# Editing a Minibinder Against a Myxococcaceae VWFA Domain Protein

Target sequence: MRQDLKRLFTNAGVALACVTGLASGTALAAEEHILILLDRTGSMISTSTGGRSRMEIAKRRIESFVSAVPPPGTTYRYAFWTFAGTSYTPVYDFSDSASPAQIIAAANGVYASGNTPLAGSICSAIDSLLDFMPTDLNLKRLYLVTDGEENTTPSIDQCYGPWSAGTWPNLTAGSWQWKVRNKACTGIANAPGPCEFPPPYPPGLTLIADIDYLFTDNIPLHGEEAPNELFGERSLTAAPAGAAAVAELAFFQGLAQETGGRYQSITQQTPPTQAQPLPGDANLNGCVDVTDRSLVLSKYNQRVPAGDPADFNRNLVIDTGDYQTVLNNYGQGCSNPVPTRQ

Starting binder sequence: MTAIAVAIAPEPDAINVYIYLYYDDGRVEEYSFSLSPSLSLAEAVEKAIDRLAEILEELDDEDVKRRLADDEGATARARPYGDGLLVVIRLR

Co-folded model of the target and the binder:
Amino acid sequence: MRQDLKRLFTNAGVALACVTGLASGTALAAEEHILILLDRTGSMISTSTGGRSRMEIAKRRIESFVSAVPPPGTTYRYAFWTFAGTSYTPVYDFSDSASPAQIIAAANGVYASGNTPLAGSICSAIDSLLDFMPTDLNLKRLYLVTDGEENTTPSIDQCYGPWSAGTWPNLTAGSWQWKVRNKACTGIANAPGPCEFPPPYPPGLTLIADIDYLFTDNIPLHGEEAPNELFGERSLTAAPAGAAAVAELAFFQGLAQETGGRYQSITQQTPPTQAQPLPGDANLNGCVDVTDRSLVLSKYNQRVPAGDPADFNRNLVIDTGDYQTVLNNYGQGCSNPVPTRQ
Amino acid sequence: MTAIAVAIAPEPDAINVYIYLYYDDGRVEEYSFSLSPSLSLAEAVEKAIDRLAEILEELDDEDVKRRLADDEGATARARPYGDGLLVVIRLR
């Protein structure tokens, strides 16, 4: 027993490498593993006022997301999955080492149809993230692009469950939302409780969930978009239209926040460059300017939680690499020209 | 059993160790103990492994023992946890 456990801990990179302080020279993860999970369900053909479908908006956001330049010393490793019907489709797995251009081409070939196996697809995507290179200290990011409602996760799935009667953070045990939250926080769908385990867990340490939620108005109206014959029969036991939409929005916001990720409600007018933080955008306003430089300098040589927006090189310390990232991207995403550096 | 979590949490007065056993039915068993704050994190990890081994031997579950003995039966991932460490072992 003891030797098997020592092997497992060593395989996880627990040796002396995890004992050193951030400044003491632990070899930091050189990779961030990013699984892009694209909803291609039938509702994604819907158009907003202004003429673009949700699918067209999603494709543009994915293109912008994968076009981001990694921070110095970091490599992005991508997987690209879609989901519809009763399951997900791994178009590219991490081992394929797909380029941004390959992901953009694959996304452009995606068609919307079928029902929404949301819970099962998220939980399987999390397994793929956590199981890929599990012995290295790599950052793990789920980028979920979805418009909506769980309705077809198979009953044998680890994250199968009814809709929660409670809203975030008071999710009903055994619900698909409760299981997805547990999965994101602990890697285990049936592990009770939030991302906080006894005490205290740092928020969002190993899995970051970034969520683009498509088709939001002032009040999300998914329940008023009654499923028709195109999407198959929907459960009539679903919550009232307004209540279900509010609960779903609160769930995605809460999930992203608890993991240290980003939640964004996406409309036709939302700029594509907000799908992923710009390198150097430390205050997450979509513009790299003097405010970002000042923020990085104010935290200089400070230890920060994983997922801190100013930690562009993901070494848990705001350092020269983060400062250089701001300078290298100065002026990006700004509506007015900024002075060139020097 | 689906997973084991081991949290090692250095605090001013002690290094606290928490062990969680996660079962297929959603049941969670918790074990905890404290170590001298003067131990290194590496020493605390060795103590946590010793305690986890004791717990698992007392459970005497042959399926769990078999999964943990084989790299295809279980995977482990470590995460920072404040100034300490969280290790999650998933059983396949």
């Amino acid at each position: 027993m003891r030797q098997d456990l020592k092997r497992l801990f060593t395989n996880a990179g627990v040796a002396l490498a995890c004992v050193t302080g951030l400044a003491s020279g632990t070899a930091l993860a050189a990779e961030e593993h990013i699984l892009i999970l694209l909803d291609r369900t039938g509702s994604m053909i819907s158009t907003s006022t202004g003429g673009r479908s949700r699918m067209e908006i999603a494709k543009r956001r994915i293109e912008s997301f994968v076009s981001a330049v990694p921070p110095p010393g970091t490599t992005y490793r991508y997987a690209f999955w879609t989901f519809a019907g009763t399951s997900y489709t791994p178009v590219y797995d991490f081992s394929d080492s797909a380029s941004p251009a390959q992901i953009i081409a694959a996304a452009n070939g995606v068609y919307a149809s079928g029902n929404t196996p949301l819970a099962g697809s998220i939980c399987s995507a999390i397994d793929s993230l956590l199981d890929f290179m599990p012995t290295d200290l790599n950052l793990k990011r789920l980028y979920l692009v979805t418009d909506g409602e769980e309705n077809t996760t198979p009953s044998i799935d680890q994250c199968y469950g009814p809709w929660s009667a409670g809203t975030w953070p008071n999710l009903t045990a055994g619900s698909w939302q409760w299981k997805v939250r547990n999965k994101a926080c602990t890697g285990i769908a049936n592990a009770p409780g939030p991302c906080e385990f006894p005490p205290p867990y740092p928020p969002g340490l190993t899995l970051i969930a970034d969520i683009d939620y498509l088709f939001t108005d002032n009040i999300p109206l998914h329940g008023e978009e009654a499923p028709n014959e195109l999407f198959g029969e929907r459960s009539l036991t679903a919550a009232p239209a307004g209540a279900a939409a509010v609960a779903e929005l609160a769930f995605f916001q809460g999930l992203a926040q608890e993991t240290g990720g980003r939640y964004q409600s996406i409309t036709q007018q939302t700029p594509p460059t907000q799908a992923q933080p710009l390198p150097g955008d430390a205050n997450l306003n979509g513009c790299v300017d003097v405010t970002d430089r000042s923020l990085v300098l104010s935290k200089y040589n400070q230890r920060v939680p994983a997922g801190d927006p100013a930690d562009f090189n993901r070494n848990l310390v705001i350092d020269t690499g983060d400062y250089q990232t701001v300078l290298n991207n100065y002026g990006q995403g700004c509506s007015n020209p900024v002075p060139t550096r020097q | 059993m689906t997973a084991i979590a081991v949290a090692i949490a250095p605090e001013p007065d002690a290094i606290n160790v928490y062990i969680y056993l996660y079962y297929d039915d959603g049941r969670v068993e918790e074990y905890s103990f404290s170590l001298s704050p003067s131990l290194s994190l590496a020493e605390a990890v060795e103590k946590a492994i010793d305690r986890l081994a004791e717990i698992l031997e007392e459970l005497d579950d042959e399926d769990v023992k078999r999964r943990l003995a084989d790299d295809e039966g279980a995977t482990a991932r470590a995460r920072p946890y404040g100034d300490g460490l969280l290790v999650v072992i998933r059983l396949r």

The target is a VWFA domain-containing protein from Myxococcaceae, possibly a single domain of it, and the binder is a 92-residue minibinder. Every structure here is a computed model, and every effect on binding is a prediction drawn from such models, with nothing measured.

The site has three parts. The target's helical N-terminal segment offers greasy Leu5, Leu8, Phe9 and Val14 alongside basic Arg2, Lys6 and Arg7. A proline-rich loop region presents Ile188, Ala191, Pro192, Pro198 and Tyr201, and an acidic patch contributes Asp127 and Asp131.

Each round makes one edit to the parent, the best binder so far, and compares the variant with it.

## Round 1: Ala3Asp

Problem: Is the Ala3Asp variant predicted to strengthen or weaken binding to the target?

Solution: It is predicted to strengthen it greatly, and becomes the parent. The binder's Ala3, on strand 1, packs against target Ile188, and aspartate does the same. A short polar side chain may suit the edge of this greasy contact, but no new interaction explains so large a gain.

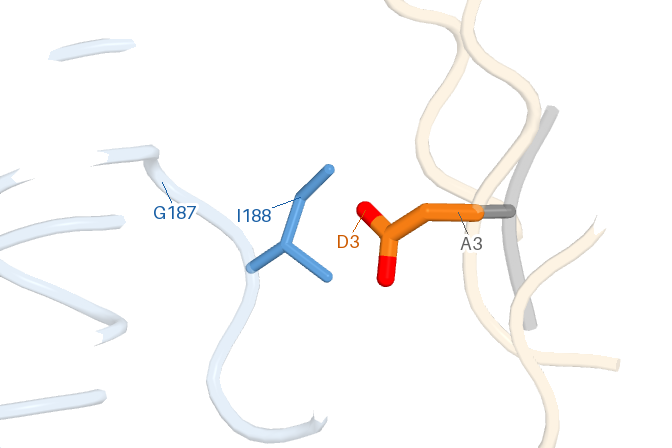
Ala3Asp beside target Gly187 and Ile188, with the old side chain gray, the new one orange and the target's residues blue. These views use one predicted model apiece and draw its polar contacts as dashes; the description keeps to bonds found in a majority of the models.

## Round 2: Val6Ser

Problem: Should Val6Ser go into the next version of the binder?

Solution: No; it seems to undermine predicted binding severely, so the parent stays. The binder's Val6, on strand 1, rests against target Phe9, while the serine variant cannot be placed reliably on the target. Serine is smaller and polar, and probably leaves the aromatic ring without the nonpolar partner it needs.

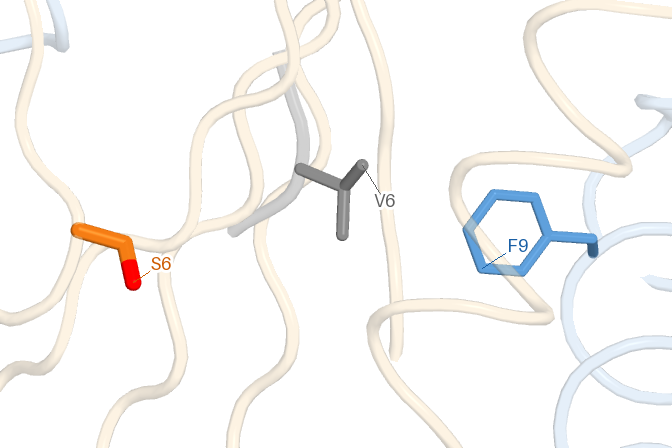
Val6Ser near target Phe9, with the variant laid onto the parent's pose.

## Round 3: Val87Thr

Problem: Is binding to the target diminished in the Val87Thr variant?

Solution: No, predicted binding is about the same, and the edit is not kept. Binder position 87, on strand 5, meets target Phe9 with either side chain. Threonine shares valine's branched shape and retains a methyl group, which may be enough here. Elsewhere, binder Leu41 and Ala42 reach target Cys18, while binder Arg90 loses its salt bridge to target Asp131.

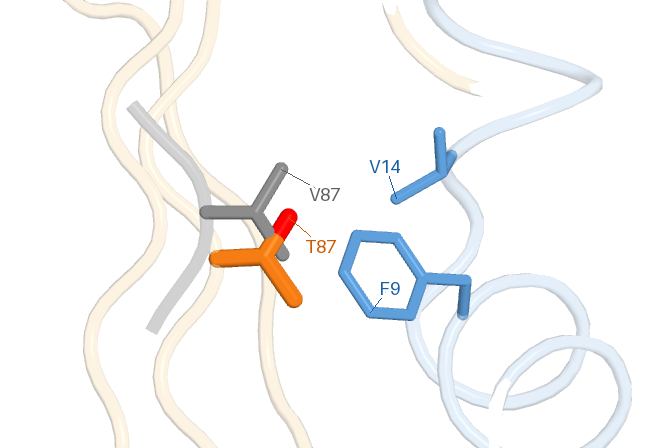
Val87Thr beside target Phe9 and Val14.

## Round 4: Tyr81Ala

Problem: Does binding survive Tyr81Ala intact?

Solution: Yes, essentially intact in the prediction, though with no gain the parent keeps its tyrosine. The binder's Tyr81, in a loop, lies against target Tyr201 and hydrogen-bonds to the backbone of target Pro198 and Tyr201. Alanine keeps the packing and gives up the bonds. They apparently add little, perhaps because water can satisfy the same groups.

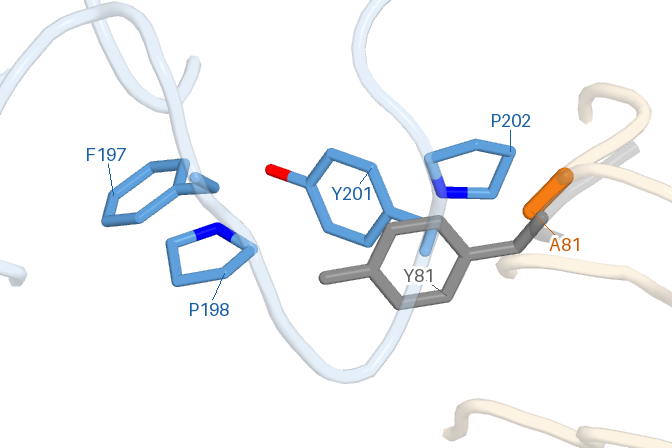
Tyr81Ala with target Phe197, Pro198, Tyr201 and Pro202.

## Round 5: Ala7Tyr

Problem: Would you say Ala7Tyr pushes the binder's affinity up or down?

Solution: Up, by the prediction, and this variant becomes the parent. The binder's Ala7, on strand 1, only grazes target Pro198, and tyrosine finds no consistent partner in this round. Elsewhere, binder Thr2 gains a hydrogen bond to target Asn190 and binder Leu68 meets target Leu5, while binder Tyr81 stops packing on target Tyr201. Aromatic rings often pair well with prolines, but these contacts leave the cause unsettled.

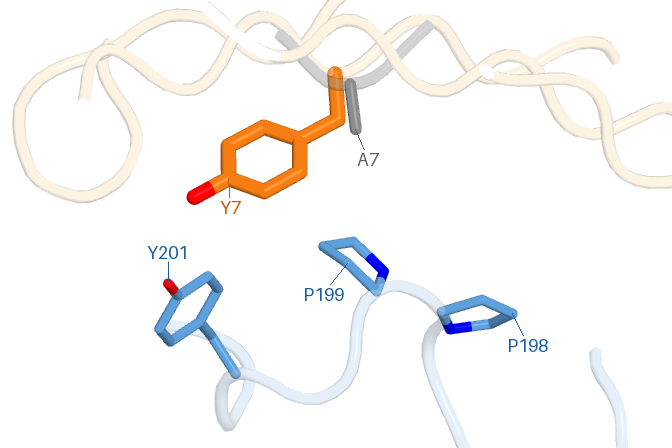
Ala7Tyr near target Pro198, Pro199 and Tyr201.

## Round 6: Leu85Ala

Problem: Does Leu85Ala weaken or strengthen binding to the target?

Solution: It strengthens predicted binding and is carried forward. The binder's Leu85, on strand 5, contacts target Ala17, whereas alanine contacts both Ala17 and Cys18. Binder Leu41 also reaches target Leu22, and binder Leu52 meets target Phe9 as binder Val45 leaves it. The smaller side chain may let the target's helix settle closer.

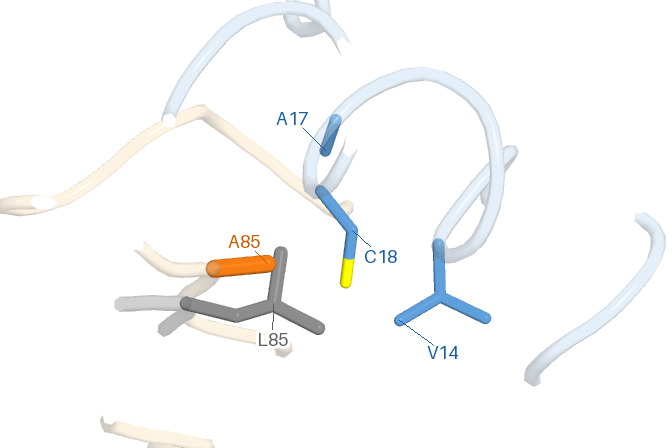
Leu85Ala beside target Val14, Ala17 and Cys18.

## Round 7: Leu52Phe

Problem: Is the Leu52Phe variant predicted to bind more strongly or more weakly?

Solution: More weakly, the model predicts, so leucine stays. Binder position 52, on helix 1, touches target Leu5 and Phe9 with either residue. Binder Glu57 and Leu68, however, lose hold of target Met1, although binder Ala69 gains contacts with target Asp4 and Arg7. The rigid ring may shift the target's helix without finding any new partner of its own.

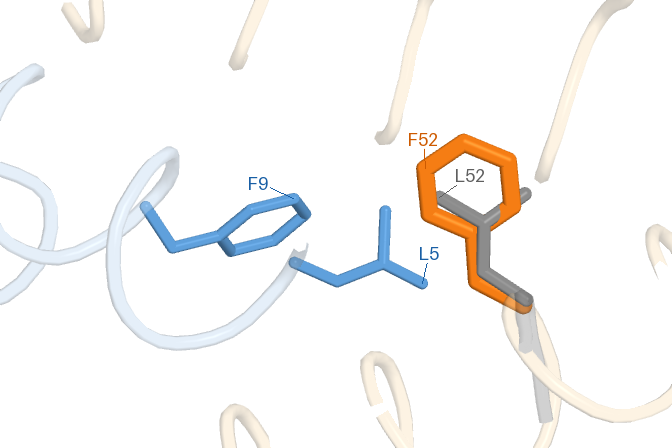
Leu52Phe against target Leu5 and Phe9.

## Round 8: Glu57Val

Problem: Should Glu57Val go into the binder?

Solution: It is optional; predicted binding seems unaffected, and the parent is retained. The binder's Glu57, on helix 1, packs against target Met1, as does valine. The contact presumably relies on side-chain carbons, which both supply, so the charge matters little.

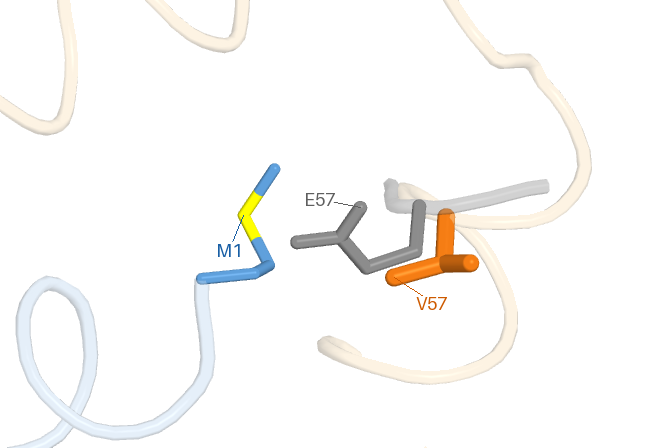
Glu57Val beside target Met1.

## Round 9: Arg79Lys

Problem: Is binding diminished in the Arg79Lys variant?

Solution: Yes, predicted binding is diminished, and the edit is dropped. The binder's Arg79, on strand 4, brushes target Ala17, Pro134 and Thr135, while lysine brushes Ala17 and Leu205. Binder Tyr18 loses target Pro200, and binder Leu52 loses target Phe9. Since both side chains are positive, arginine's reach or flat guanidinium group may matter, though such faint contacts cannot show how.

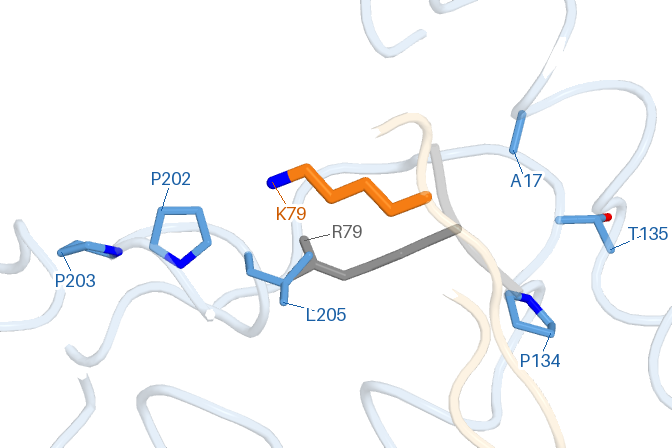
Arg79Lys among target Ala17, Pro134, Thr135 and Leu205.

## Round 10: Arg79Leu

Problem: Does binding survive Arg79Leu intact?

Solution: No, it weakens sharply in the prediction, so arginine remains. Of the target residues that arginine skims, leucine retains only Ala17. Nearby binder Arg77 loses its salt bridge to target Asp127 and its packing on Asp131, and binder Leu52 again parts from target Phe9. The order of arginine, lysine and leucine suggests that a long, positive side chain indirectly supports this part of the interface.

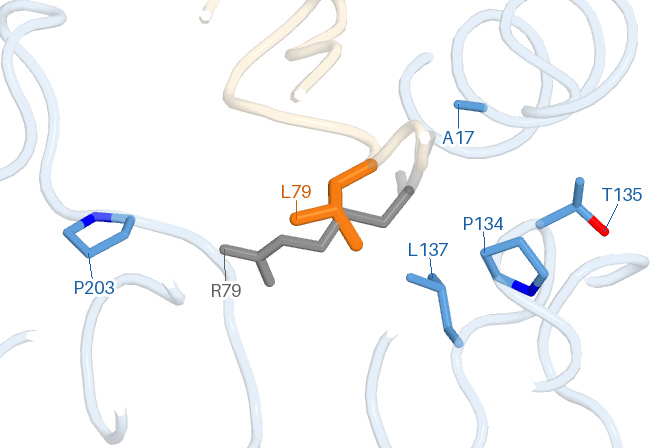
Arg79Leu near target Ala17, Pro134, Thr135 and Leu137.

## Round 11: Tyr22Glu

Problem: In your opinion, does Tyr22Glu move affinity up or down?

Solution: Far down, by the prediction, and the parent stands. The binder's Tyr22, on strand 2, lies across target Ile188, Ala191 and Pro192. With glutamate, no dependable binding arrangement emerges. Replacing a broad ring with a charged group probably strips this nonpolar patch of its cover.

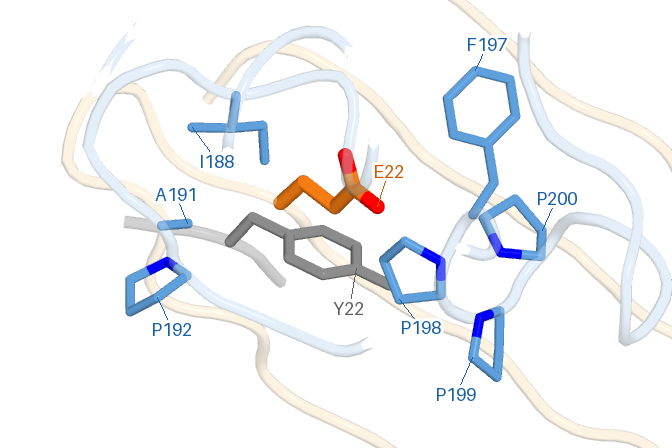
Tyr22Glu with target Ile188, Ala191, Pro192 and Phe197.

## Round 12: Asp3Tyr

Problem: Does Asp3Tyr weaken or strengthen binding?

Solution: It greatly weakens predicted binding, so aspartate stays. The binder's Asp3 sits against target Ile188, but the tyrosine variant yields no trustworthy model of the complex. Both alanine and aspartate fit here, which suggests that a large ring crowds the target's loop. Losing aspartate's polar character may add to the cost.

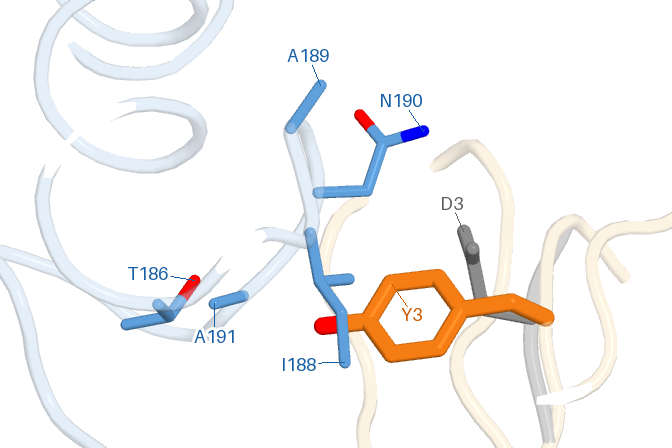
Asp3Tyr near target Thr186, Ile188 and Asn190, with the variant laid onto the parent's pose.

## Round 13: Gly26Val

Problem: Is Gly26Val predicted to tighten or loosen binding?

Solution: It is predicted to loosen it greatly and is set aside. The binder's Gly26, on strand 3, lightly touches target Asn190 and Pro192. Valine reaches target Trp178 instead, but binder Tyr22 and Val28 lose target Pro192, and binder Tyr20 loses target Pro198. Glycine's small size or backbone freedom probably lets these neighbors lie against the prolines.

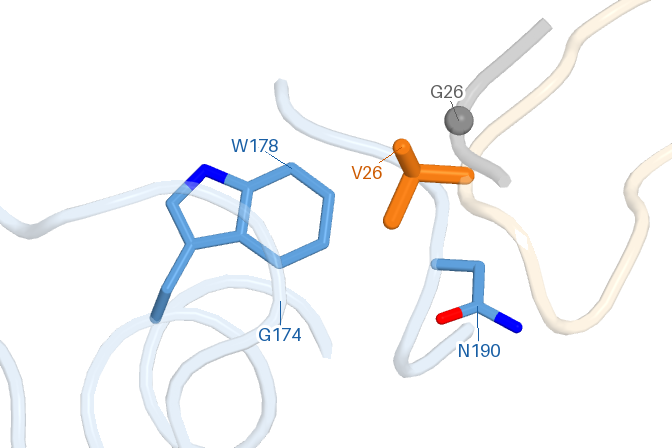
Gly26Val with target Gly174, Trp178 and Asn190.

## Round 14: Ala85Tyr

Problem: Should Ala85Tyr be built into the binder?

Solution: No; it seems to undermine predicted binding, and alanine stays. The binder's Ala85 meets target Ala17 and Cys18, while tyrosine keeps only Ala17, as leucine did. Binder Leu52 loses target Phe9, and binder Tyr7 loses the contact it has by now made with target Tyr201. Both larger residues trail alanine, suggesting that space is tight.

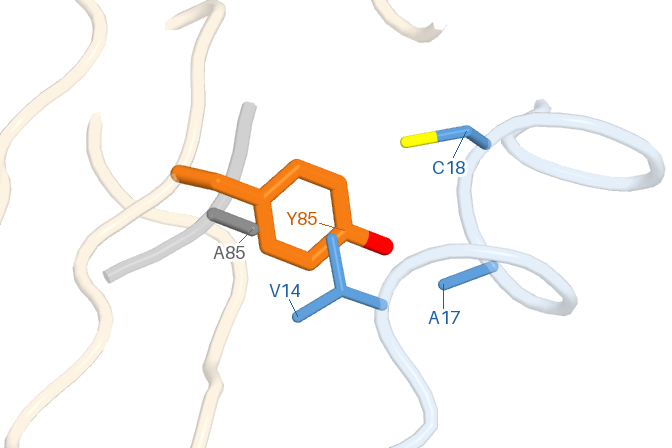
Ala85Tyr beside target Val14, Ala17 and Cys18.

## Round 15: Ala53Glu

Problem: Is binding to the target diminished by Ala53Glu?

Solution: Yes, it is diminished in the model, and the parent is unchanged. The binder's Ala53, on helix 1, packs against target Arg2. Glutamate adds contact with target Met1 and a hydrogen bond to the Arg2 backbone, but forms no salt bridge. Binder Leu68 meanwhile loses target Met1, so the longer side chain may displace the tip of the target's helix.

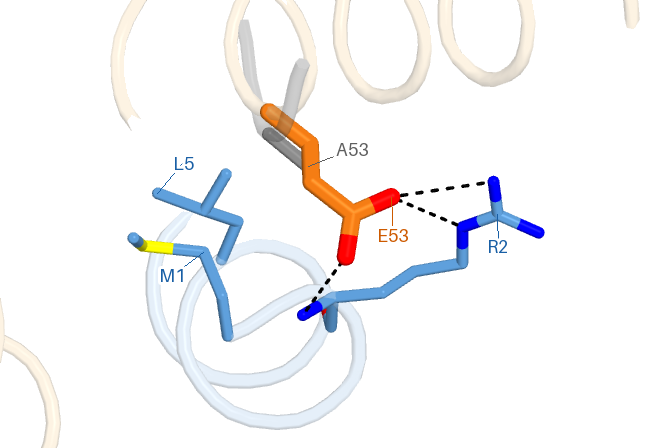
Ala53Glu with target Met1, Arg2 and Leu5.

## Round 16: Glu11Asp

Problem: Does binding come through Glu11Asp intact?

Solution: Yes, predicted binding is about level, and the edit is not adopted. Neither residue at binder position 11, on strand 1, has a lasting contact with the target. Shortening the side chain while keeping its charge apparently disturbs nothing.

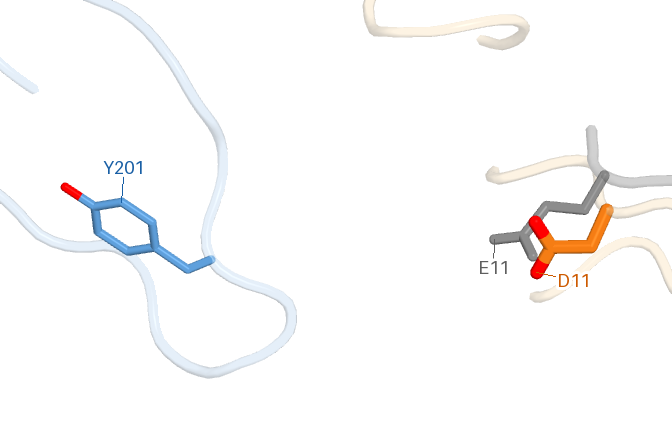
Glu11Asp shown with target Tyr201.

## Round 17: Tyr22Phe

Problem: Which way would you expect Tyr22Phe to push affinity?

Solution: Down, according to the prediction, so tyrosine stays. Phenylalanine keeps the binder's contacts with target Ile188, Ala191 and Pro192, and adds Asn190 and Phe197. Yet binder Arg77 loses its hydrogen bond to the backbone of target Gly187, and binder Tyr81 loses one to that of target Pro202. The ring seems to preserve more than glutamate does, while the hydroxyl may help position it, although no target partner for that group appears.

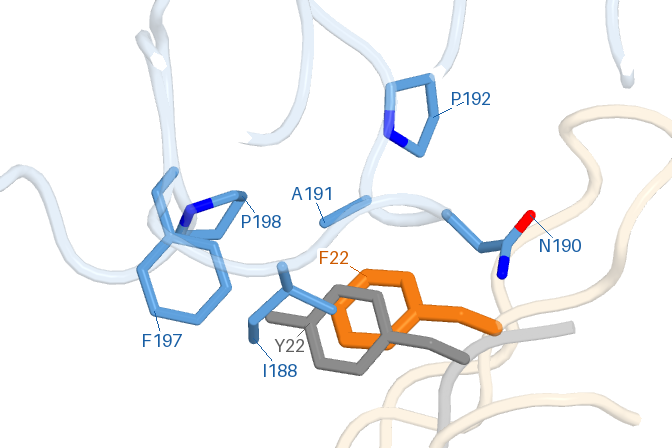
Tyr22Phe among target Ile188, Asn190, Ala191, Pro192 and Phe197.

## The resulting design

The best design is Ala3Asp + Ala7Tyr + Leu85Ala. It is predicted to bind far better than the starting binder, with a confidently modeled interface.

Final binder sequence: MTDIAVYIAPEPDAINVYIYLYYDDGRVEEYSFSLSPSLSLAEAVEKAIDRLAEILEELDDEDVKRRLADDEGATARARPYGDGALVVIRLR

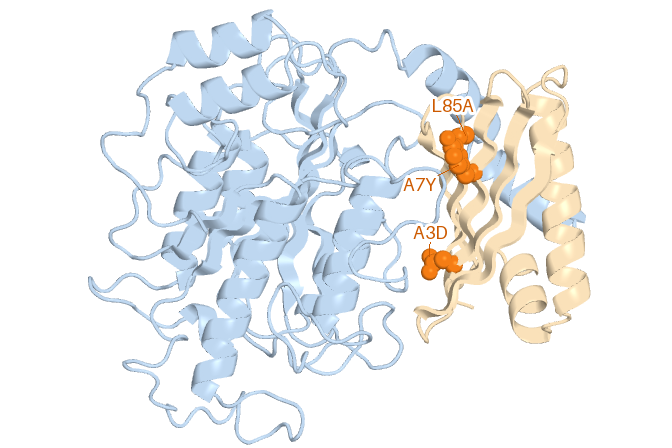
The whole final complex, with the target pale blue, the binder pale orange and the side chains that differ from the start as orange spheres.

## What this target wants from a binder

Along the target's N-terminal segment, the predictions favor closely fitted nonpolar side chains. Binder Val6, Leu52 and Val87 surround target Phe9, with threonine tolerated at 87. Alanine is preferred at binder positions 53 and 85, facing target Arg2 and Ala17. Binder Glu46 and Asp50 supply modeled salt bridges to the segment's basic residues, though neither is tested.

At the proline-rich loops, the predictions favor tyrosine at binder positions 7 and 22, aspartate at 3 and glycine at 26. Toward the acidic patch, binder Arg77 and Arg90, also untested, make the salt bridges, and arginine is preferred at 79 despite its faint contacts. Binder positions 11, 57 and 81 accept the replacements tried.

The predictions argue against extra bulk at binder positions 3, 26, 52, 53 and 85, serine at 6, and giving up Tyr22 or Arg79. They also warn against judging an edit by its own new contacts, since these can come with losses elsewhere in the interface.